# Nanobody substitutions against an IDEAL domain-containing protein

The target was an IDEAL domain-containing protein from Bacillaceae.

Target sequence: MKNEKSYTELMKARKMSKKVSVEAFMMNVYVQMIIDESLFHYHKNLLQEKIDSALDANDPSLFHLLSARYKKFLNDWGVAA

Starting nanobody, numbered sequentially along the chain: EVQLVESGGGLVQPGGSLRLSCTASGMIFGIYAMGWYRQAPGNQRELAATITRDGTTLYADSVKGRFTISRDKNTVYLQMNSLKPEDTAVYYCHLLRKRFGGPARDYWGQGTQVTVSS

Folding the sequences together gives this model.
């Protein structure tokens, strides 16, 4: 009886043959996810710094404006409440 | 919540064309891929075509050269040319979405019937 390529090896070979373009597709998706996370953290930190500055300057009008922007930013980027 | 609205299916003769569309409502960040899967009676659901946010495409071998996927923001289109009876299936819109801090998730439309028959 000679189908001793394991099922895993046969499926791997099929995936490898098709996988050249599948791997490129998945890499593209992964890169976009990484870029989005980096942009999120950058903008989040920037807004937090501005909010902290408004607090340090004792500027309640600017603090409320920036806090509203921060809440909108979180909502726009899909961060759950 | 993401909702998918599909249109464009129907009955067509062999050699004909159809164009499917699907719009993701609810406009949320984190959609990384949109596409179409299909399921014929008695078969497993299989990929037909998918496209990333930046336009990178992947097609099943069985539709390559006949189907063209494209997208405009949250709407994905599948142009199906030179249709064959073997293309008869329910076509499901699919999207891949990831929220910050969460896992990637698959979202599916209700499906639209495509029937290729004389």
């Amino acid at each position: 009886m000679k189908n001793e390529k394991s099922y895993t090896e046969l499926m791997k070979a099929r995936k490898m043959s098709k996988k050249v373009s599948v791997e490129a597709f998945m890499m593209n998706v992964y890169v976009q996810m990484i870029i989005d996370e980096s942009l999120f953290h950058y903008h989040k930190n920037l807004l937090q710094e501005k909010i902290d500055s408004a607090l340090d300057a004792n500027d309640p009008s600017l603090f409320h404006l920036l806090s509203a922007r921060y809440k909108k930013f979180l909502n726009d980027w899909g961060v759950a409440a | 919540e993401v909702q998918l609205v599909e249109s464009g299916g129907g009955l067509v003769q062999p050699g004909g064309s159809l164009r499917l569309s699907c719009t993701a409502s609810g406009m949320i960040f984190g959609i990384y891929a949109m596409g179409w899967y299909r399921q014929a009676p008695g078969n497993q659901r299989e990929l037909a075509a998918t496209i990333t946010r930046d336009g990178t495409t992947l097609y099943a071998d069985s539709v390559k050269g006949r189907f063209t996927i494209s997208r405009d923001k949250n709407t994905v289109y599948l142009q199906m040319n030179s249709l064959k009876p073997e293309d008869t299936a329910v076509y499901y819109c699919h999207l891949l979405r990831k929220r910050f801090g969460g896992p990637a998730r698959d979202y599916w439309g209700q499906g639209t019937q495509v029937t290729v028959s004389s």

Nothing was measured in a lab: all structures and outcomes here are computed predictions.

## Round 1: F29W and L58S

Modelled with the target, this variant seemed a weaker binder than the starting design. The binder's F29 in CDR1 had rested against target D76 and W77, and its L58 in CDR2 against target S21, V22 and F25. Serine offers little to that largely hydrophobic patch, and tryptophan needs more room, but no reliable pose emerged to test either idea.

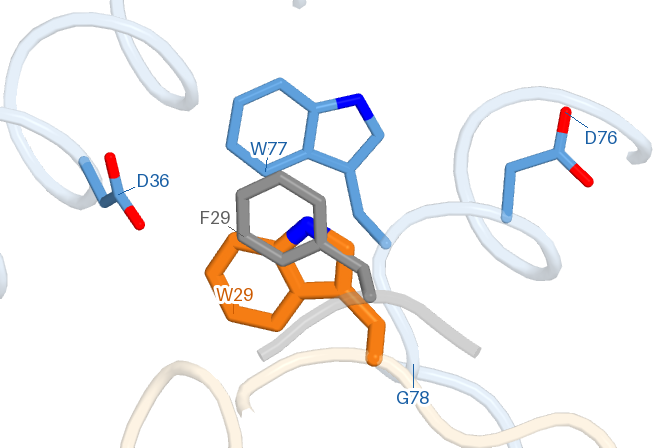
F29W near target D76 and W77, with the old side chain gray, the new one orange and target residues blue. Throughout, dashed lines are the polar contacts of just the one model drawn; a bond that most other predictions lack is treated as absent in the text.

## Round 2: Y32H, D54E, L58F and R99Y

Of the two designs, the starting one was the better predicted binder. Its Y32 (CDR1) hydrogen-bonded to target D36, D54 (CDR2) to target N28 and Q32, and R99 (CDR3) to the target's G78 backbone. The substitutions altered all these side chains and enlarged L58. The variant could not be placed with confidence, leaving the cause open.

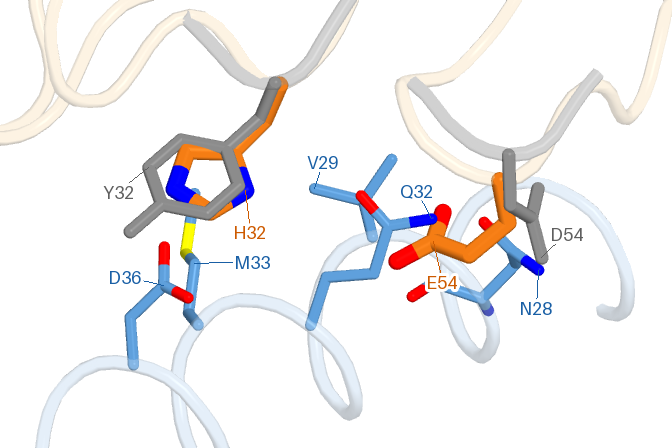
Y32H and D54E, laid onto the earlier pose, near target N28, Q32 and D36.

## Round 3: Y32S, D54A, L58V and R99G

With these substitutions, the nanobody was predicted to bind much less readily. Each shortened or removed a side chain that had touched the target, including the Y32 ring lying against target Q32, M33 and D36. Lost contact surface was a plausible cause, although the modelled pose was too uncertain to confirm it.

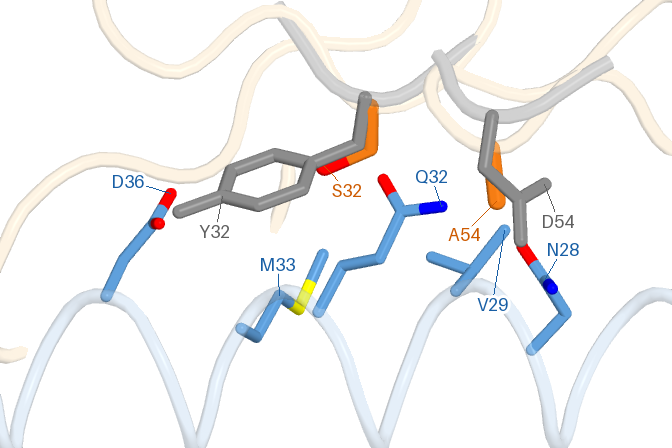
Y32S and D54A, laid onto the earlier pose, near target N28, Q32 and M33.

## Round 4: R99Q

Predicted affinity roughly matched the starting design, which was retained. Glutamine kept the hydrogen bond to the target's G78 backbone but lost arginine's packing against G78 and A80. Neither that packing nor the positive charge appeared to matter much.

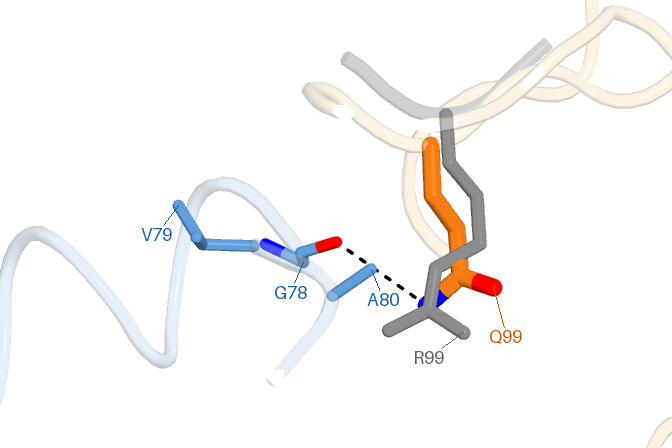
R99Q beside target G78, V79 and A80.

## Round 5: T52Y

There was reason to expect weaker binding from T52Y. In CDR2, the binder's T52 had nestled against target F25 and N28, hydrogen-bonding to the latter. The variant had no dependable pose. A large ring may have been hard to accommodate so close to the target helix.

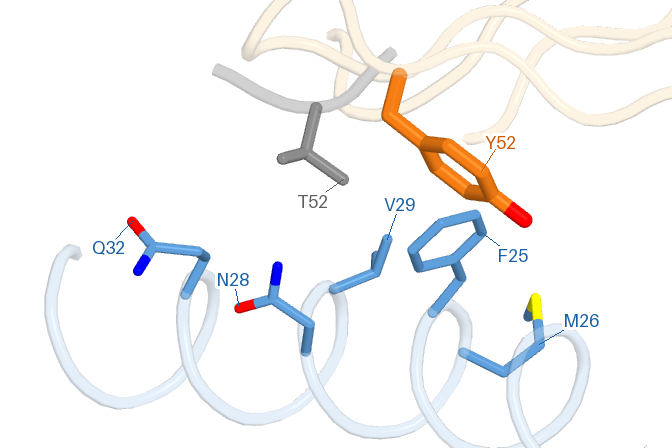
T52Y near target F25, N28 and V29.

## Round 6: F100P

Modelled binding strength seemed higher, and F100P became the best design so far. In CDR3, phenylalanine had touched target E37, F40 and V79; proline sat against F40, W77 and V79. The binder's G101 backbone gained a hydrogen bond to target E37, while its T52 and T56 lost theirs to target N28. Proline probably suited this hydrophobic patch by combining a compact ring with a restrained backbone.

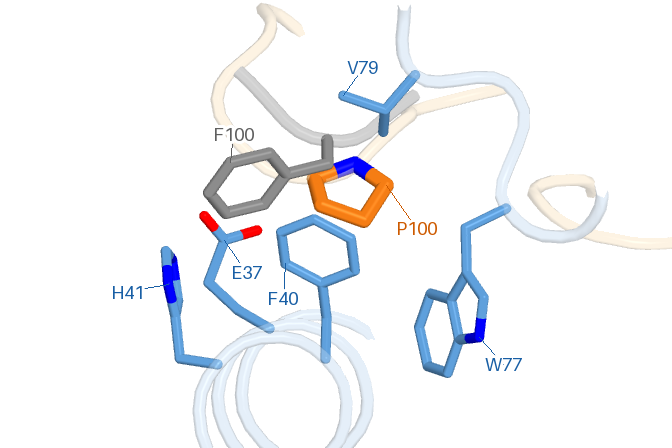
F100P among target E37, F40, W77 and V79.

## Round 7: I51V, T52Y, T57I and R99S

This variant, modelled in the complex, seemed a weaker binder than F100P alone. Binder Y52 reached target V29 as well as F25, but positions 51 and 57 lost their faint contact with F25. Binder S99 gave up the hydrogen bond to the target's G78 backbone, and D54 lost its bond to target Q32. Tyrosine at 52 had already fared poorly alone, making it a suspect.

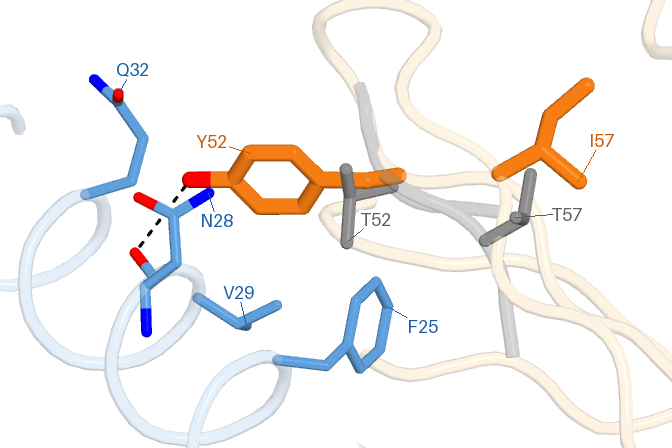
T52Y and T57I near target F25, N28 and V29.

## Round 8: Y32W, I51H, T52D and L96F

The best design so far was the better predicted binder by a wide margin. The binder's W32 reached target V29 but lost the hydrogen bond to D36. Its H51 still only grazed target F25, D52 hydrogen-bonded to target N28, and F96 in CDR3 extended from target M33 to M26 and V29. These mostly added contacts did not explain the large drop.

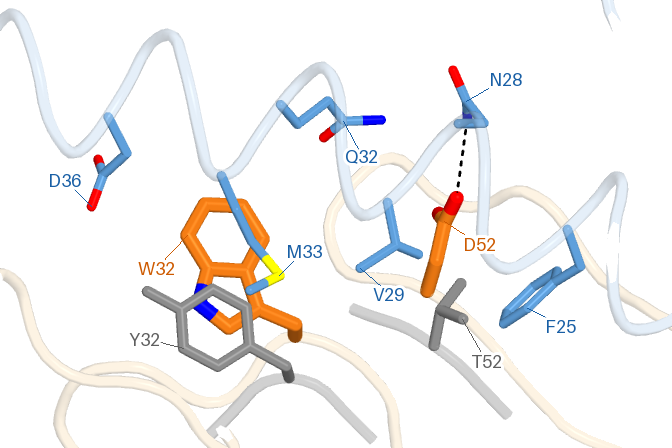
Y32W and T52D near target F25, N28, V29 and D36.

## Round 9: Y32F, T52V, D54P and T56I

The nanobody was now predicted to bind far less readily, and no trustworthy pose was found. Every substitution removed a polar group, including those through which binder Y32 bonded to target D36 and binder D54 to target N28 and Q32. Proline could also have distorted CDR2, but the effects could not be separated.

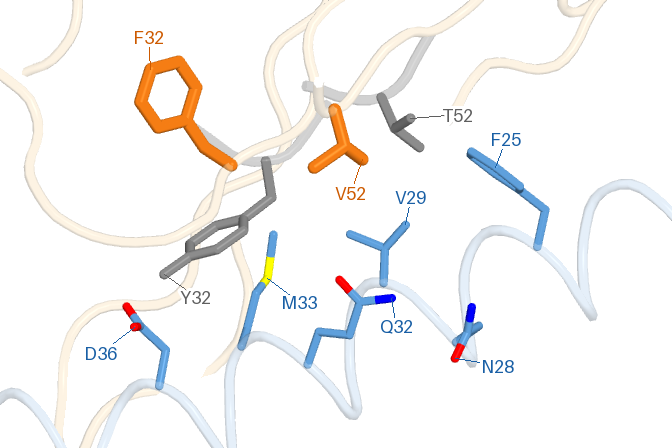
Y32F and T52V near target F25, N28, Q32 and D36.

## Round 10: F29A, T56V, R99P and G101E

Predicted affinity increased, and all four substitutions joined F100P in the best design so far. Binder E101 formed a salt bridge with target K44 and lay against F40 and H41, where glycine had no side chain to offer. Binder V56 settled against target F25 and N28, which threonine had only brushed, and the smaller A29 still touched target W77.

Binder P99 lost the hydrogen bond to the target's G78 backbone, but R97 picked one up, and T52 regained its bond to target N28. The new charge pair and closer packing were plausible contributors, though neither was isolated.

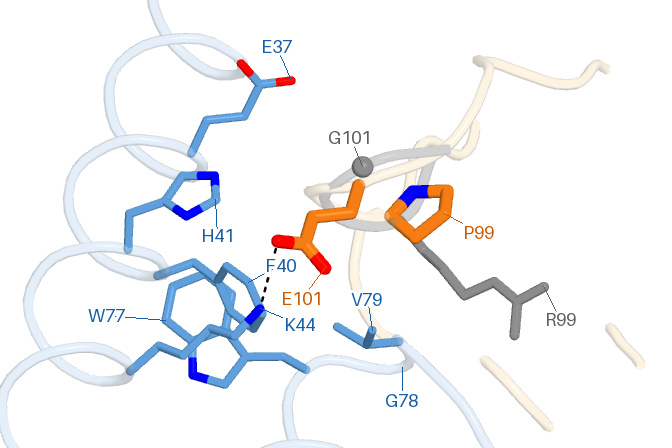
G101E and R99P near target F40, H41, K44 and G78.

## Round 11: M27F and K98N

These substitutions were expected to weaken binding. In CDR1, F27 added target N75 to methionine's contact with G78. In CDR3, N98 still touched target M33 but lacked lysine's salt bridge with E37. Losing that charge pair may have outweighed the extra packing.

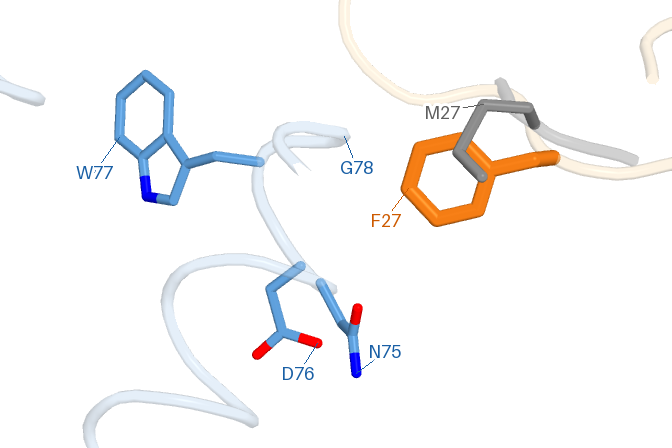
M27F beside target N75 and G78.

## Round 12: T52S

Predicted binding strength seemed about level with the best design so far, so threonine stayed. Serine kept the contact with target F25 and the hydrogen bond to N28, while losing the packing against N28. A small hydroxyl-bearing side chain apparently sufficed, with or without the methyl group.

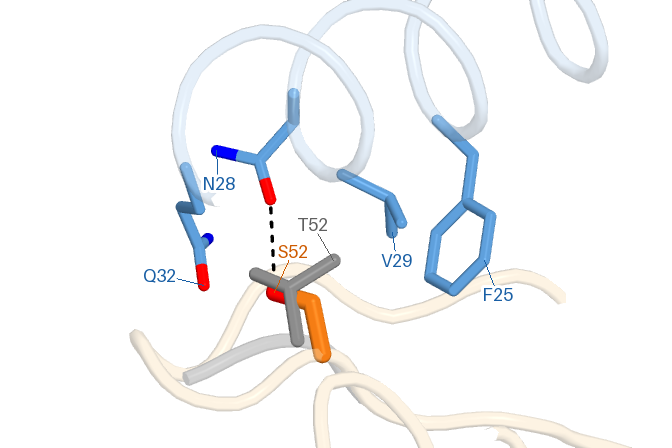
T52S beside target F25 and N28.

## Round 13: E101Y

In the modelled complex, E101Y seemed a weaker binder. Tyrosine still lay against target F40 and H41, reached V79 and hydrogen-bonded to H41, but the K44 salt bridge was gone. The binder's R97 also moved its hydrogen bond from the backbone of target G78 to that of W77. This single substitution suggested that pairing with the lysine was worth more than added aromatic surface.

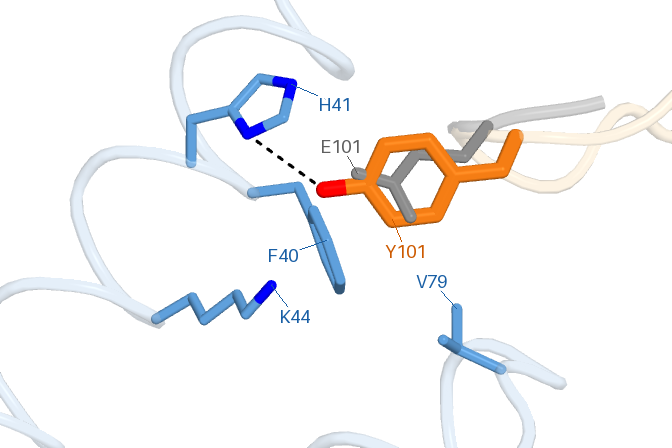
E101Y among target F40, H41, K44 and V79.

## Round 14: T52I and D54I

The prediction favored the best design so far over this variant. Binder I52 reached target V29 but could not hydrogen-bond to N28. Binder I54 only skimmed target Q32, which aspartate had sat against, and V56 lost contact with target N28. Bulkier hydrocarbon side chains appeared a poor match for these amides.

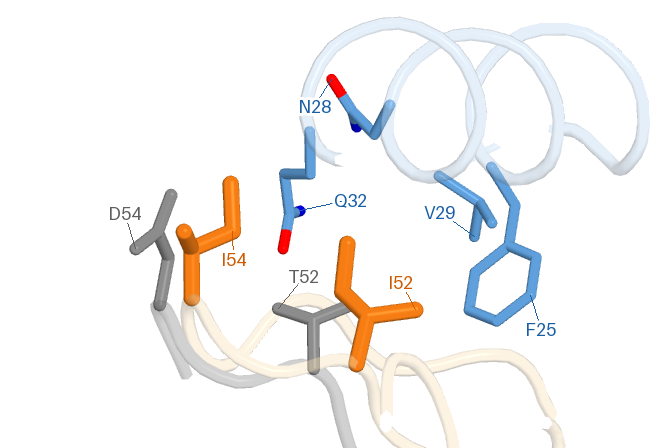
T52I and D54I near target N28, V29 and Q32.

## Round 15: Y32F and G102R

With this pair, the nanobody was predicted to bind more readily, and both were carried forward. Binder F32 kept the ring contacts with target Q32, M33 and D36, without the hydrogen bond to D36. In CDR3, where G102 had made no lasting contact, arginine lay along target V79 and hydrogen-bonded to its backbone. Binder P100 also regained target W77, and the E101 backbone bonded to target E37. Arginine's reach was an appealing explanation, but it was not tested alone.

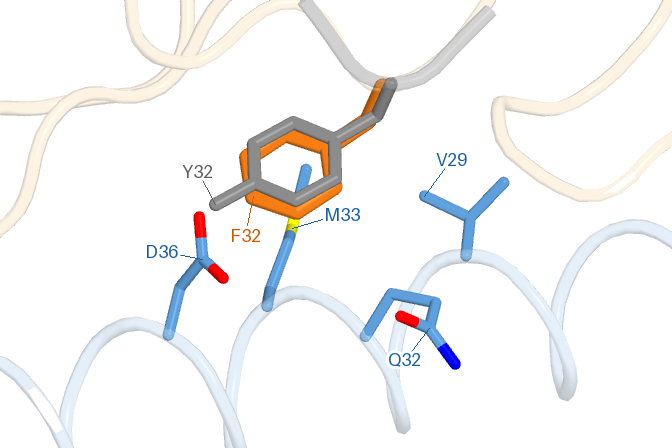
Y32F beside target Q32, M33 and D36.

## Round 16: F32Y and P100G

Computed affinity decreased relative to the best design so far. Binder Y32 restored the hydrogen bond to target D36, but G100 only grazed the target's F40, W77 and V79, and the E101 backbone lost its bond to target E37. Removing proline probably cost both packing and loop rigidity, although the tyrosine's share was unknown.

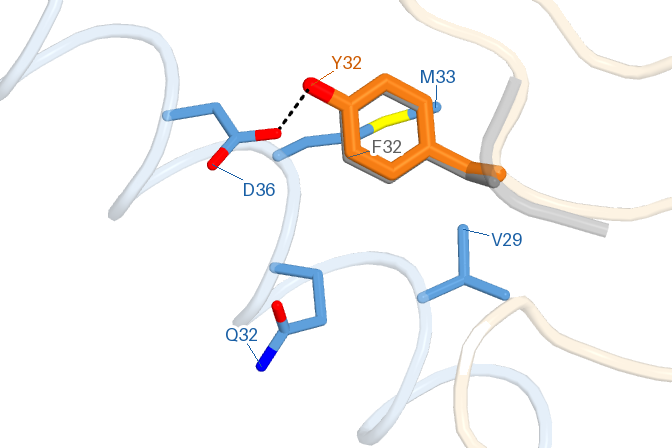
F32Y beside target Q32, M33 and D36.

## Round 17: K98R, P99E, P100Y and R102G

There was reason to expect much weaker binding, and the variant had no convincing pose. It kept a positive charge at binder position 98, previously paired with target E37, but removed both CDR3 prolines and the arginine that had held target V79. The loop may have lost its shape along with those contacts.

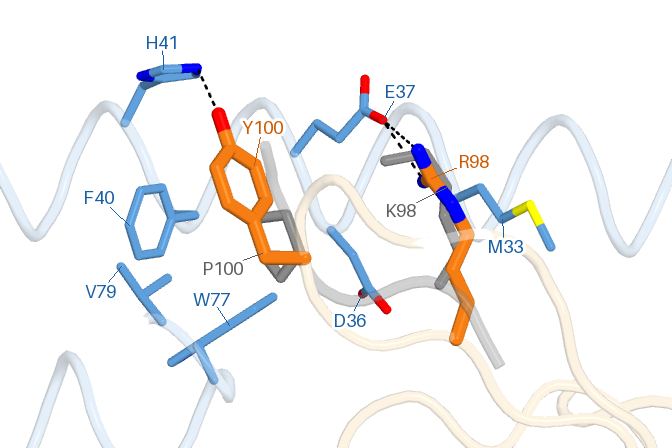
P100Y and K98R near target M33, E37, F40 and W77.

## Round 18: A29I and P100R

Predicted binding strength was far lower than for the best design so far. Binder I29 touched target D76 as well as W77. Binder R100 reached the target's F40, W77, G78 and V79 and formed a salt bridge with E37. However, the binder's K98 lost its own bridge to E37, and both K98 and L96 lost contact with target M33. Arginine may have displaced its neighbors, though A29I could also have contributed.

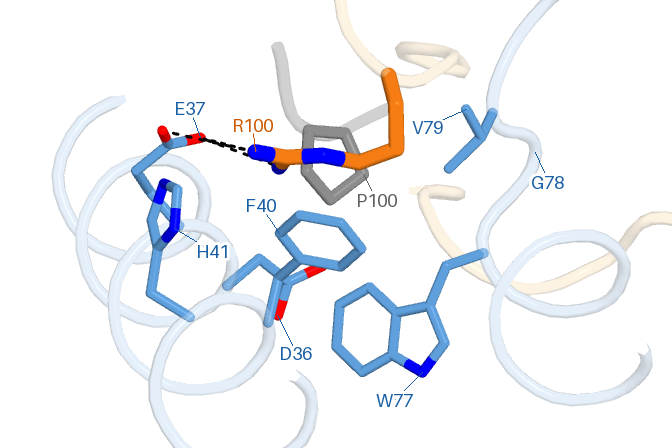
P100R among target E37, F40, W77 and V79.

## What the predictions favored for this target

The best design overall came from round 15 and carried F29A, Y32F, T56V, R99P, F100P, G101E and G102R. It was predicted to bind far better than the start, with moderate confidence in the modelled interface.

Final sequence: EVQLVESGGGLVQPGGSLRLSCTASGMIAGIFAMGWYRQAPGNQRELAATITRDGVTLYADSVKGRFTISRDKNTVYLQMNSLKPEDTAVYYCHLLRKPPERPARDYWGQGTQVTVSS

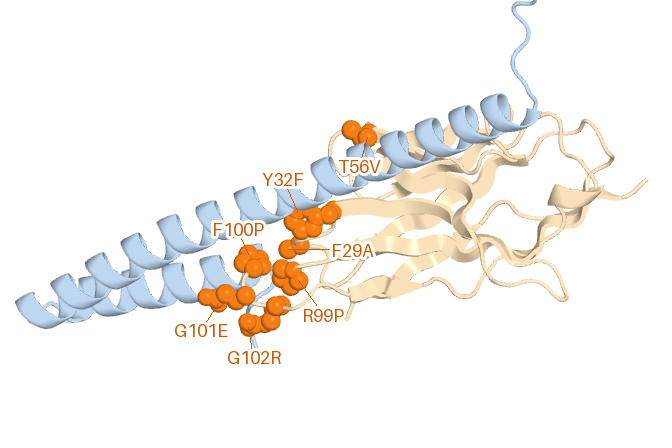
The whole final complex, with the target pale blue, the binder pale orange and side chains that differ from the start as orange spheres.

In CDR3, the predictions favored proline at 100, against the target's hydrophobic F40, W77 and V79, flanked by complementary charges: binder K98 for target E37 and binder E101 for target K44. The evidence was most direct for P100 and E101, each compared by a single substitution. Binder R102, bonded to the target's V79 backbone, belonged to an improving pair, while position 99 tolerated losing its arginine.

Along the target helix, the favored design covered F25 with binder T50, V56 and L58, and used a small threonine at 52 to bond with N28, where serine did about as well. It kept binder D54 beside target N28 and binder R53, never varied, paired with target D36. A phenyl ring at binder position 32 covered target Q32 and M33 and apparently needed no hydroxyl.

The predictions argued against bulk at binder position 52, replacing P100, wholesale removal of CDR2's polar groups, and trading the salt bridges to target E37 or K44 for extra packing. Much of that rested on combined substitutions, but variants that touched more of the target were repeatedly predicted to bind less well.